# Minibinder design against an SMI1/KNR4 family protein

The target is an SMI1/KNR4 family protein from Stenotrophomonas.

Target sequence: MTPIEQFHKQIWAALGPVDEAAFEAIAAQPPSDAEVQAVEAVLDAPLPPEFVAFSRKSNGLLVVARTELWPEPELYSVGPAWKSWRGVMLFGFDTGDLPEWASLTTAAAALRDLEVEGVAPVFKVLGDHDRIWGVDRDGGSVLVMDGEIQRLDAPIAELYAAEIAELMDRQQEYVRTAPKR

Starting binder: SKFSTLEQVLLGESTMMYLRKIASKKEYFELKDIVASLSLMMLYYADTEEELKEFGKEFIEKNVKDEEQKKIMYKVADYFLEQWKEAEKLKRR

The predicted pose of the binder on its target:
């Protein structure tokens, strides 16, 4: 099985348990070769070829909890940060329909602002503005938090699957404890 | 909320990105959770421009004491309101 086939299989296996009644999966239009090249030219490390191949089919894949099944905030109070953490997003190539906040180039600019070198962004938890997962110049997985690079042993697809699982756990926990109507 | 899940995500994420652009690194880390809470509250409870202004003011004055932080928070609330208005226009056909 090729690395591209293995990556596709791992991503879709992670998404298999995702309840479509509680979550949406949304992607932007496929990027052109020129759009891919433009993004790759500004990154400080190569993207995994298997991630690029996946993104040509499912650009900027976003898995997000449906609003009606996610916790309501308190009026006028600062709530816990996890109430904002309602999705997992692969950064995408800049197409006409990809929002700026979802783009690889925006994530790369954020890394440069933190003076992080040698990392290409791959994914984040939606609503979590502290952490970016990515790859270093050797293709090793990293977590960037507060400008610090943490090298991780797991492949990037496994890290993505772990965050998808955490997202589902948060939603299920909330539904079990939420007041009915 | 009158907005779809994706529209709500767009409004919240754009607002956080705006905070990152206008705030220093220190200010960003001090305010990010407060901004996230403001955005979420507005998306769930506000149905009119008047309500957004009222809820934004009440939230900021309750949760932010430092005057320089308040200035940033009011800029952020204004940005959210402008994006909210643009999203509302696009829903009209």
């Amino acid at each position: 099985m090729t690395p591209i086939e293995q990556f596709h299989k791992q991503i879709w296996a992670a998404l298999g348990p995702v309840d479509e009644a509680a979550f949406e999966a949304i992607a932007a239009q496929p990027p052109s070769d020129a759009e891919v090249q433009a993004v790759e030219a500004v990154l400080d490390a190569p993207l995994p070829p298997e991630f690029v191949a996946f993104s040509r089919k499912s650009n900027g894949l976003l898995v997000v909890a449906r609003t009606e099944l996610w916790p309501e905030p308190e009026l006028y109070s600062v709530g816990p940060a996890w109430k904002s953490w309602r999705g997992v997003m692969l950064f995408g190539f800049d197409t006409g329909d990809l929002p700026e906040w979802a783009s690889l180039t925006t994530a790369a600019a954020a890394l440069r602002d933190l003076e992080v070198e040698g990392v290409a962004p791959v994914f984040k938890v939606l609503g979590d503005h502290d952490r970016i997962w990515g790859v270093d110049r050797d293709g090793g997985s990293v977590l960037v938090m507060d400008g610090e690079i943490q090298r991780l042993d797991a492949p990037i697809a496994e890290l993505y699957a772990a965050e998808i699982a955490e997202l589902m756990d948060r939603q299920q926990e909330y539904v079990r404890t939420a007041p009915k109507r | 909320s009158k907005f779809s899940t994706l529209e709500q995500v767009l409004l919240g994420e754009s607002t956080m990105m705006y905070l990152r652009k206008i705030a220093s690194k220190k200010e960003y880390f001090e305010l990010k959770d407060i901004v996230a809470s403001l955005s979420l509250m507005m998306l769930y409870y506000a149905d009119t421009e008047e309500e957004l202004k009222e809820f934004g003011k009440e939230f900021i004055e309750k949760n932010v004491k430092d005057e320089e932080q308040k200035k940033i928070m009011y800029k952020v609330a204004d940005y959210f309101l402008e994006q909210w208005k643009e999203a509302e226009k696009l829903k009209r056909r």

All structures and binding outcomes here are computed predictions, not measurements.

## Helices 2 and 3 along the target's Pro73–Tyr76 loop

Q: Binder Leu40 rests on target Pro73 and Lys83, Tyr44 on target Glu72 and Pro73, and Phe55 on target Tyr76. What do the substitutions L40D, Y44R and F55L do?

A: The candidate ranks higher and becomes the current lead. Asp40 hydrogen-bonds to target Ser84, Arg44 to the target backbone at Thr67, Trp70 and Pro71, and Leu55 still meets Tyr76. The new polar bonds may outweigh contacts lost elsewhere, though no substitution is tested alone.

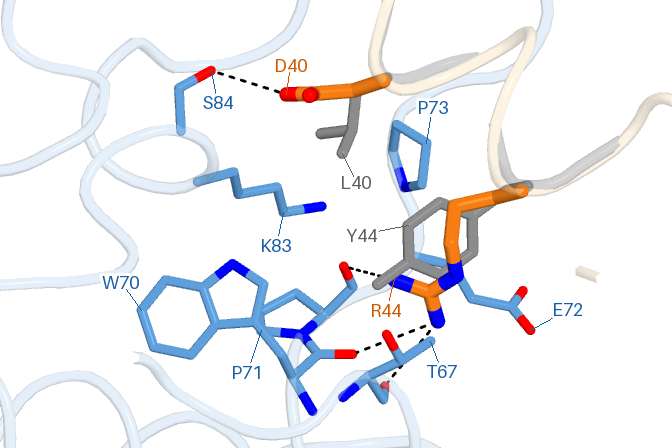
Y44R and L40D near target Thr67, Trp70–Pro73, Lys83 and Ser84, with old side chains gray, new ones orange and target residues blue. Here and below, any dashes link polar atoms that lie close in one sampled model; the description keeps to bonds found in a majority of the models.

## Helix 1 and the surface around target Trp101

Q: Binder Met17 lies against target Glu100, Trp101 and Thr106, Arg20 grazes target His129, and Lys91 has no steady partner. How do M17E, R20H and K91L fare?

A: They rank far lower. Glu17 gives up the methionine's packing and sits near the like charge of target Glu100, while His20 and Leu91 make no lasting contact. Repulsion may contribute, but the causes cannot be separated.

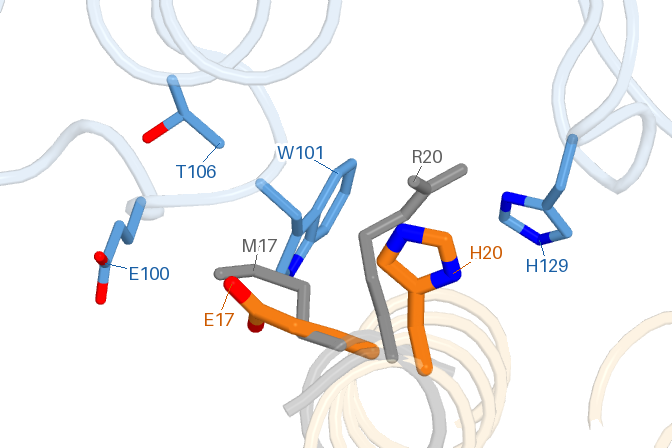
M17E and R20H with target Glu100, Trp101, Thr106 and His129.

Q: Binder Leu10 and Met17 both touch target Trp101, and Lys32 forms a salt bridge with target Asp130. What about L10Q, M17E and K32G?

A: This set is predicted to be strongly advantageous and becomes the current lead. Gln10 adds a hydrogen bond to Trp101 while still packing on it, a plausible gain beside a ring with a polar NH. Glu17 only brushes target Thr106, and Gly32 loses the salt bridge. Elsewhere, binder Lys25 reaches target Leu114 and binder Tyr28 regains a bond to the target's His129 backbone. M17E evidently need not be ruinous.

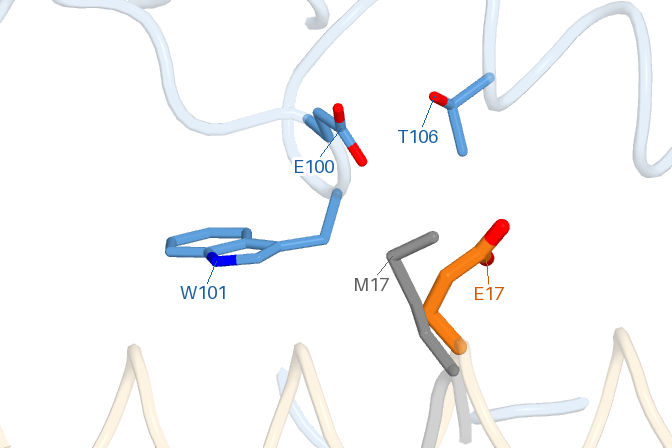
M17E beside target Glu100, Trp101 and Thr106.

Q: Binder Leu6 touches target Ile26, Val9 sits among target Val64, Trp101 and Leu126, and Ala36 skims target Ser84 and Gly127. What happens with the larger side chains of L6F, V9W and A36T?

A: The candidate falls far below the current lead. Phe6 reaches more hydrophobic surface and Thr36 bonds to target His129, but Trp9 leaves Trp101 for target Arg86 and Gly127. Binder Gln8 and Glu13 lose their hydrogen bonds to those same residues, suggesting that the bulky ring crowds its neighbours.

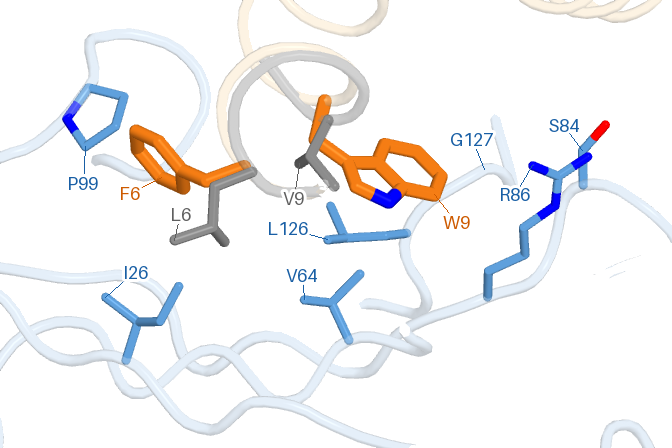
V9W and L6F among target Ile26, Val64, Arg86, Pro99, Leu126 and Gly127.

## Polar and hydrophobic contacts across the helices

Q: In the current lead, Arg20 touches target Ala110 and pairs with Asp113, Tyr28 bonds to the target's His129 backbone, and Leu55 meets target Tyr76. Where do R20H, Y28L and L55I land?

A: They rank lower. His20 trades the salt bridge for a bond to the His129 backbone, while Leu28 keeps only packing there and Ile55 stays on Tyr76. Losing arginine's charge and tyrosine's hydroxyl could explain the decline.

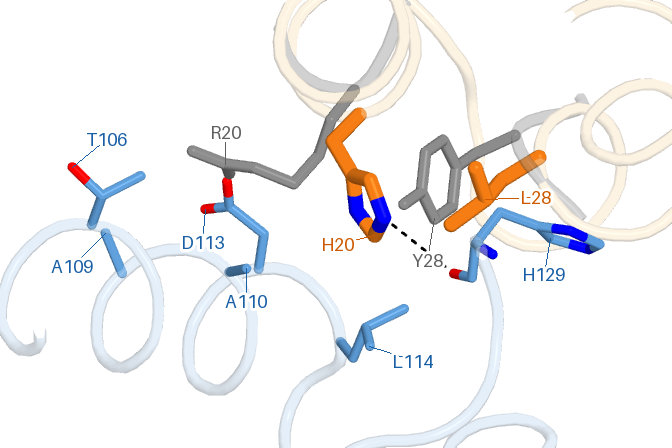
R20H and Y28L near target Ala110, Asp113, Leu114 and His129.

Q: Binder Glu13 lies on target Trp101 and Leu126, pairs with Lys124 and bonds to the Gly127 backbone. Binder Arg44 now pairs with target Glu72, and Phe59 covers target Tyr76–Val78. What follows from E13Q, R44I and F59W?

A: They are predicted to be severely damaging. No reliable pose emerges, so new contacts cannot be read. Removing the charges behind both salt bridges is a possible cause.

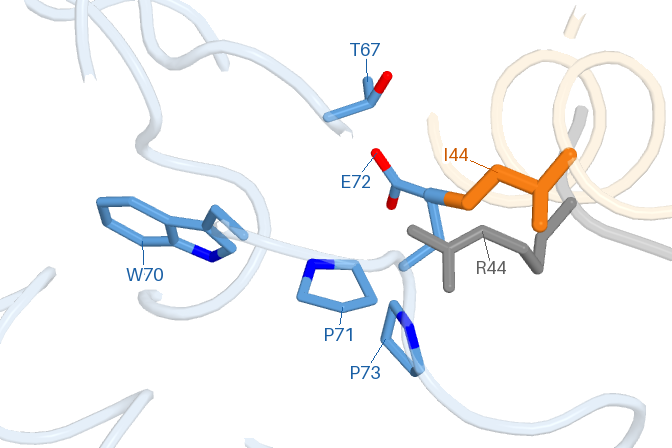
R44I beside target Thr67 and Trp70–Glu72, along with Pro73.

Q: Binder Thr5 nestles against target Val64 and Arg66 and hydrogen-bonds to Thr67. With Arg20 on target Asp113 and Leu55 on target Tyr76, how do T5V, R20Y and L55A compare?

A: They rank far lower, and the binder's placement is uncertain. Valine has threonine's shape without its hydroxyl, tyrosine lacks arginine's charge, and alanine offers little packing surface. Any of these could matter.

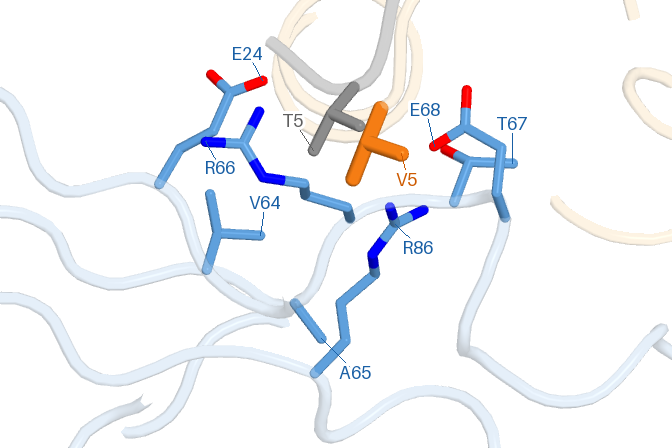
T5V near target Val64–Thr67, with the variant laid onto the earlier design's pose.

Q: Binder Lys21 hardly reaches target Glu100, Ile34 touches target Val78, and Glu58 leans on target Tyr76. What comes of K21R, I34V and E58I?

A: The ranking drops steeply, with no dependable pose. A shorter side chain might pack less well on Val78, but the known contacts do not explain so large a fall.

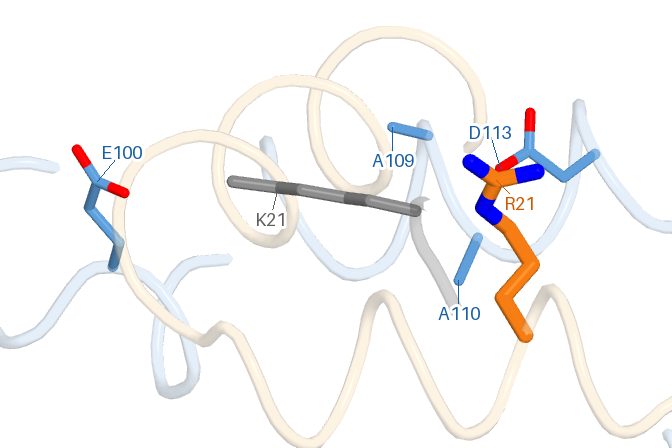
K21R near target Glu100, Ala110 and Asp113, with the variant overlaid on the earlier design's pose.

Q: Binder Phe29 touches target Leu114, Asp130 and Asp146, and its backbone bonds to His129. Binder Ile34 and Phe59 share target Val78. What is the effect of F29G, I34V and F59Y?

A: Predicted damage is heavy, and the model cannot place the binder confidently. Glycine may loosen helix 2, or the other substitutions may disturb the packing around Val78.

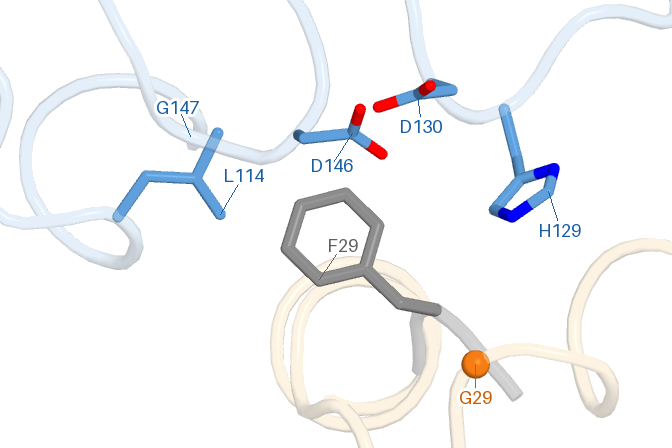
F29G near target Leu114, His129, Asp130 and Asp146, with the variant set on the earlier design's pose.

## Around target Lys124 and His129

Q: Binder Glu13 pairs with target Lys124, Met16 rests on target His129, and Arg20 pairs with target Asp113. How does a candidate with E13D, M16L and R20Y rank?

A: Far lower, with its binding arrangement unresolved. Aspartate keeps the charge but may be too short to span Lys124 and Gly127. R20Y also removes a salt-bridging side chain, so the blame is uncertain.

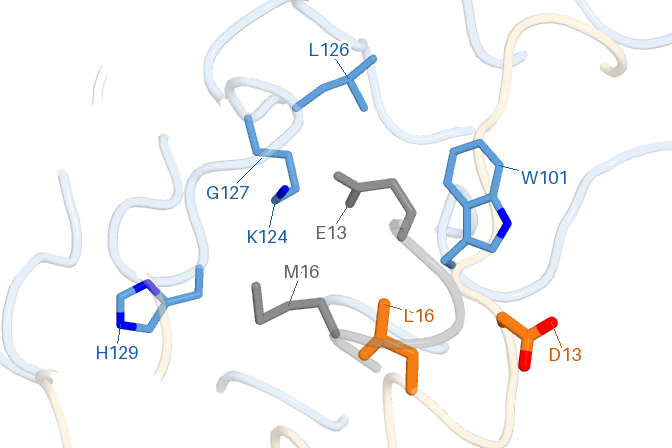
E13D and M16L near target Trp101, Lys124, Gly127 and His129, with the variant laid onto the earlier design's pose.

Q: Binder Met16 and Phe29 both contact target His129, while Asp40 touches target Pro73 and bonds to Ser84. What do M16L, F29R and D40N bring?

A: They are predicted to be tolerated, ranking about level, and the current lead stays. Leu16 shifts to target Gly127, Arg29 loses the ring's packing but keeps the backbone bond, and Asn40 preserves the aspartate's contacts. Position 40 seems to need no charge, and M16L looks an unlikely cause of the previous fall.

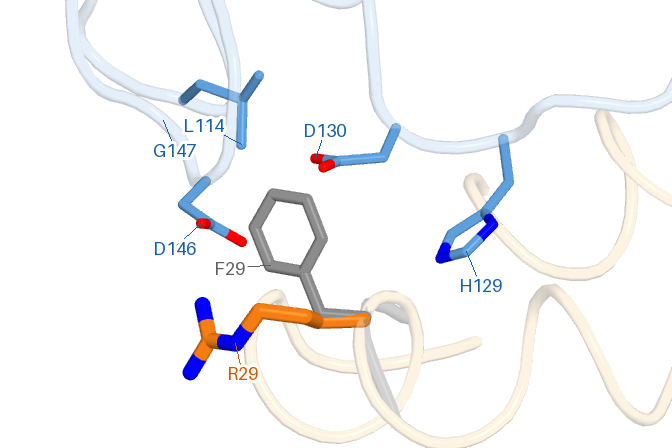
F29R with target Leu114, His129, Asp130, Asp146 and Gly147.

Q: Binder Ser37 touches target Val78 and bonds to the Gly79 backbone, while binder Glu13 and Arg44 pair with target Lys124 and Glu72. What results from E13H, S37Y and R44K?

A: The candidate ranks far lower and has no trustworthy pose. Histidine lacks the negative charge for Lys124, and tyrosine may not fit where serine does. Lysine at least retains arginine's charge.

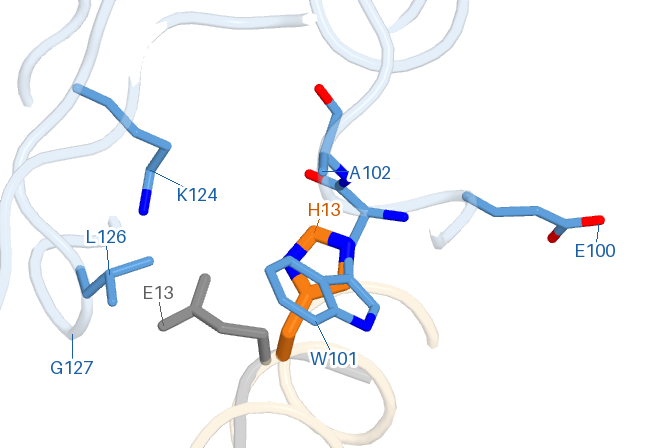
E13H near target Trp101, Lys124, Leu126 and Gly127, with the variant overlaid on the earlier design's pose.

## Helix 1 and the target's Thr67–Gly79 loop

Q: Binder Thr5 bonds to target Thr67, Lys21 grazes target Glu100, and Asn63 touches target Val78 and bonds to the Tyr76 backbone. What about T5I, K21N and N63D?

A: The set is predicted to be very damaging, leaving the pose in doubt. Isoleucine has no hydroxyl, and aspartate cannot donate a hydrogen bond as asparagine can, so either may remove a polar anchor.

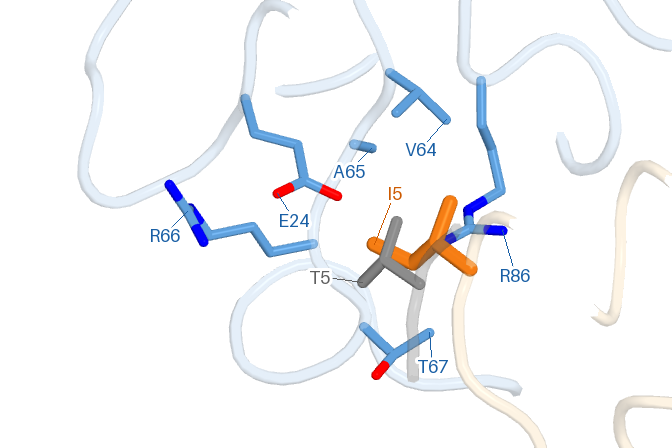
T5I beside target Val64–Thr67 and Arg86.

Q: Binder Leu6 meets target Ile26, Met16 meets target His129, and Lys62 lies on target Tyr76 while bonding to Ser77. How do L6F, M16F and K62M perform?

A: The ranking is essentially unchanged, and the current lead is kept. Phe6 adds target Trp101, Phe16 spreads across target Gly127–His129, and Met62 keeps Tyr76 without the Ser77 bond. Since L6F is tolerated here, V9W or A36T more likely accounts for the earlier drop in its company.

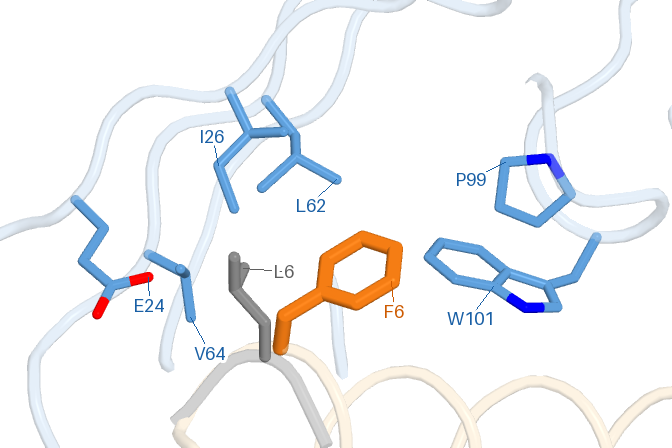
L6F among target Ile26, Leu62, Val64, Pro99 and Trp101.

Q: Binder Glu13 pairs with target Lys124, and Asp33 skims target Val78, Ala81 and His129. Binder Tyr45 covers target Pro73 and Leu75 and bonds to the Pro73 backbone. Where do E13S, D33R and Y45K stand?

A: They stand far lower, without a credible pose. Serine lacks glutamate's reach and charge, and lysine lacks tyrosine's flat packing face. The charge reversal at position 33 may also contribute.

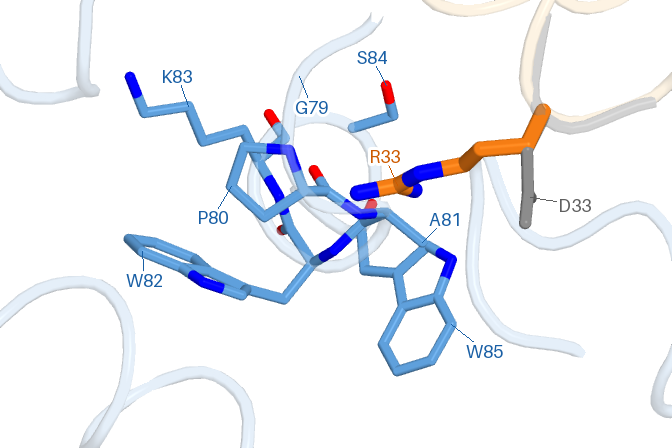
D33R near target Gly79–Trp85, with the variant set on the earlier design's pose.

Q: Binder Gln10 bonds to target Trp101, Arg20 pairs with target Asp113, and Tyr79 has no stable target contact. What do Q10F, R20H and Y79F do?

A: They rank far lower. Phe10 packs on Trp101 without the hydrogen bond, His20 only brushes target His129, and Phe79 remains without a partner. Binder Asp40 also loses its bond to target Ser84. The result fits a preference for polar partners at Trp101 and Asp113.

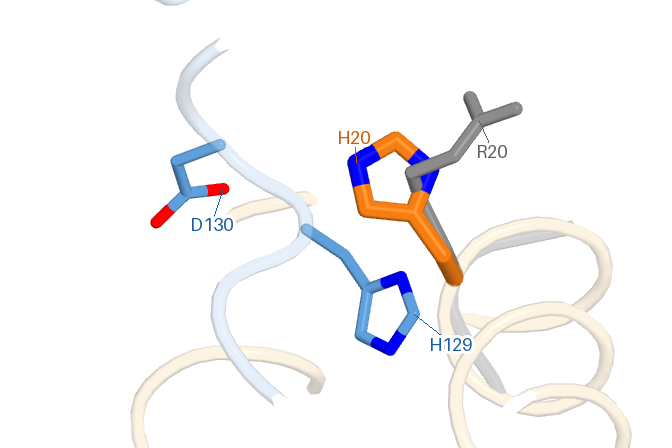
R20H near target His129 and Asp130, with the old binder laid onto the new pose.

Q: Binder Glu13 sits between target Trp101 and Lys124, Asp33 lightly touches target Ala81, and Phe59 covers target Tyr76–Val78. What is predicted for E13F, D33N and F59N?

A: Severe damage, with no settled pose. Phenylalanine cannot form the salt bridge at position 13, and asparagine removes the aromatic surface at 59; either could be responsible.

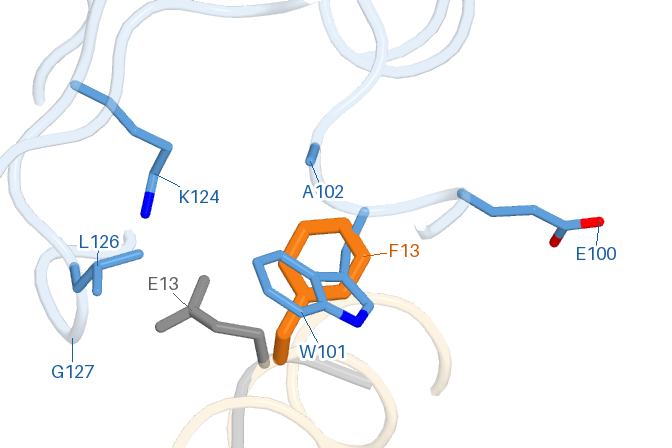
E13F near target Trp101, Lys124, Leu126 and Gly127, with the variant laid onto the earlier design's pose.

## The whole interface

The best design carries L10Q, M17E, K32G, L40D, Y44R and F55L. It ranks far higher than the start, and its interface is predicted with confidence.

Final binder: SKFSTLEQVQLGESTMEYLRKIASKKEYFELGDIVASLSDMMLRYADTEEELKELGKEFIEKNVKDEEQKKIMYKVADYFLEQWKEAEKLKRR

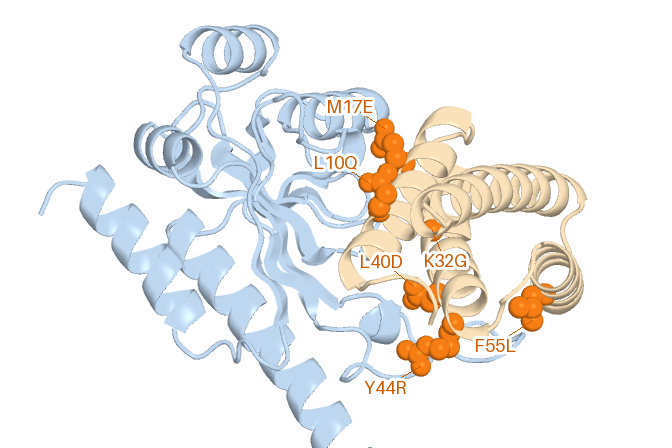
The final complex, with the target pale blue, the binder pale orange and side chains that differ from the start as orange spheres.

The predictions favor hydrophobic packing supported by well-placed polar groups, although substitutions always come in sets, so individual preferences are inferences.

On binder helix 1, they favor a hydroxyl at position 5 for target Thr67, a compact hydrophobe at 9, and glutamine at 10 for target Trp101. Glutamate at 13 suits target Lys124 and Gly127, and arginine at 20 suits target Asp113. Every candidate replacing Thr5, Glu13 or Arg20 ranks lower.

On helices 2 and 3, they favor Tyr28 by target His129, aspartate or asparagine at 40 for target Ser84, and Arg44 by target Glu72. Binder Ile34, Ser37, Met41, Tyr45, Phe59 and Asn63 supply packing and backbone hydrogen bonds along the target's Pro73–Gly79 stretch.

Binder positions 6, 16, 29 and 62 appear more forgiving, though glycine at 29 is suspect. The predictions argue against added bulk at 9 or 37, removing the charges at 13, 20 and 44, and disturbing the packing around target Val78.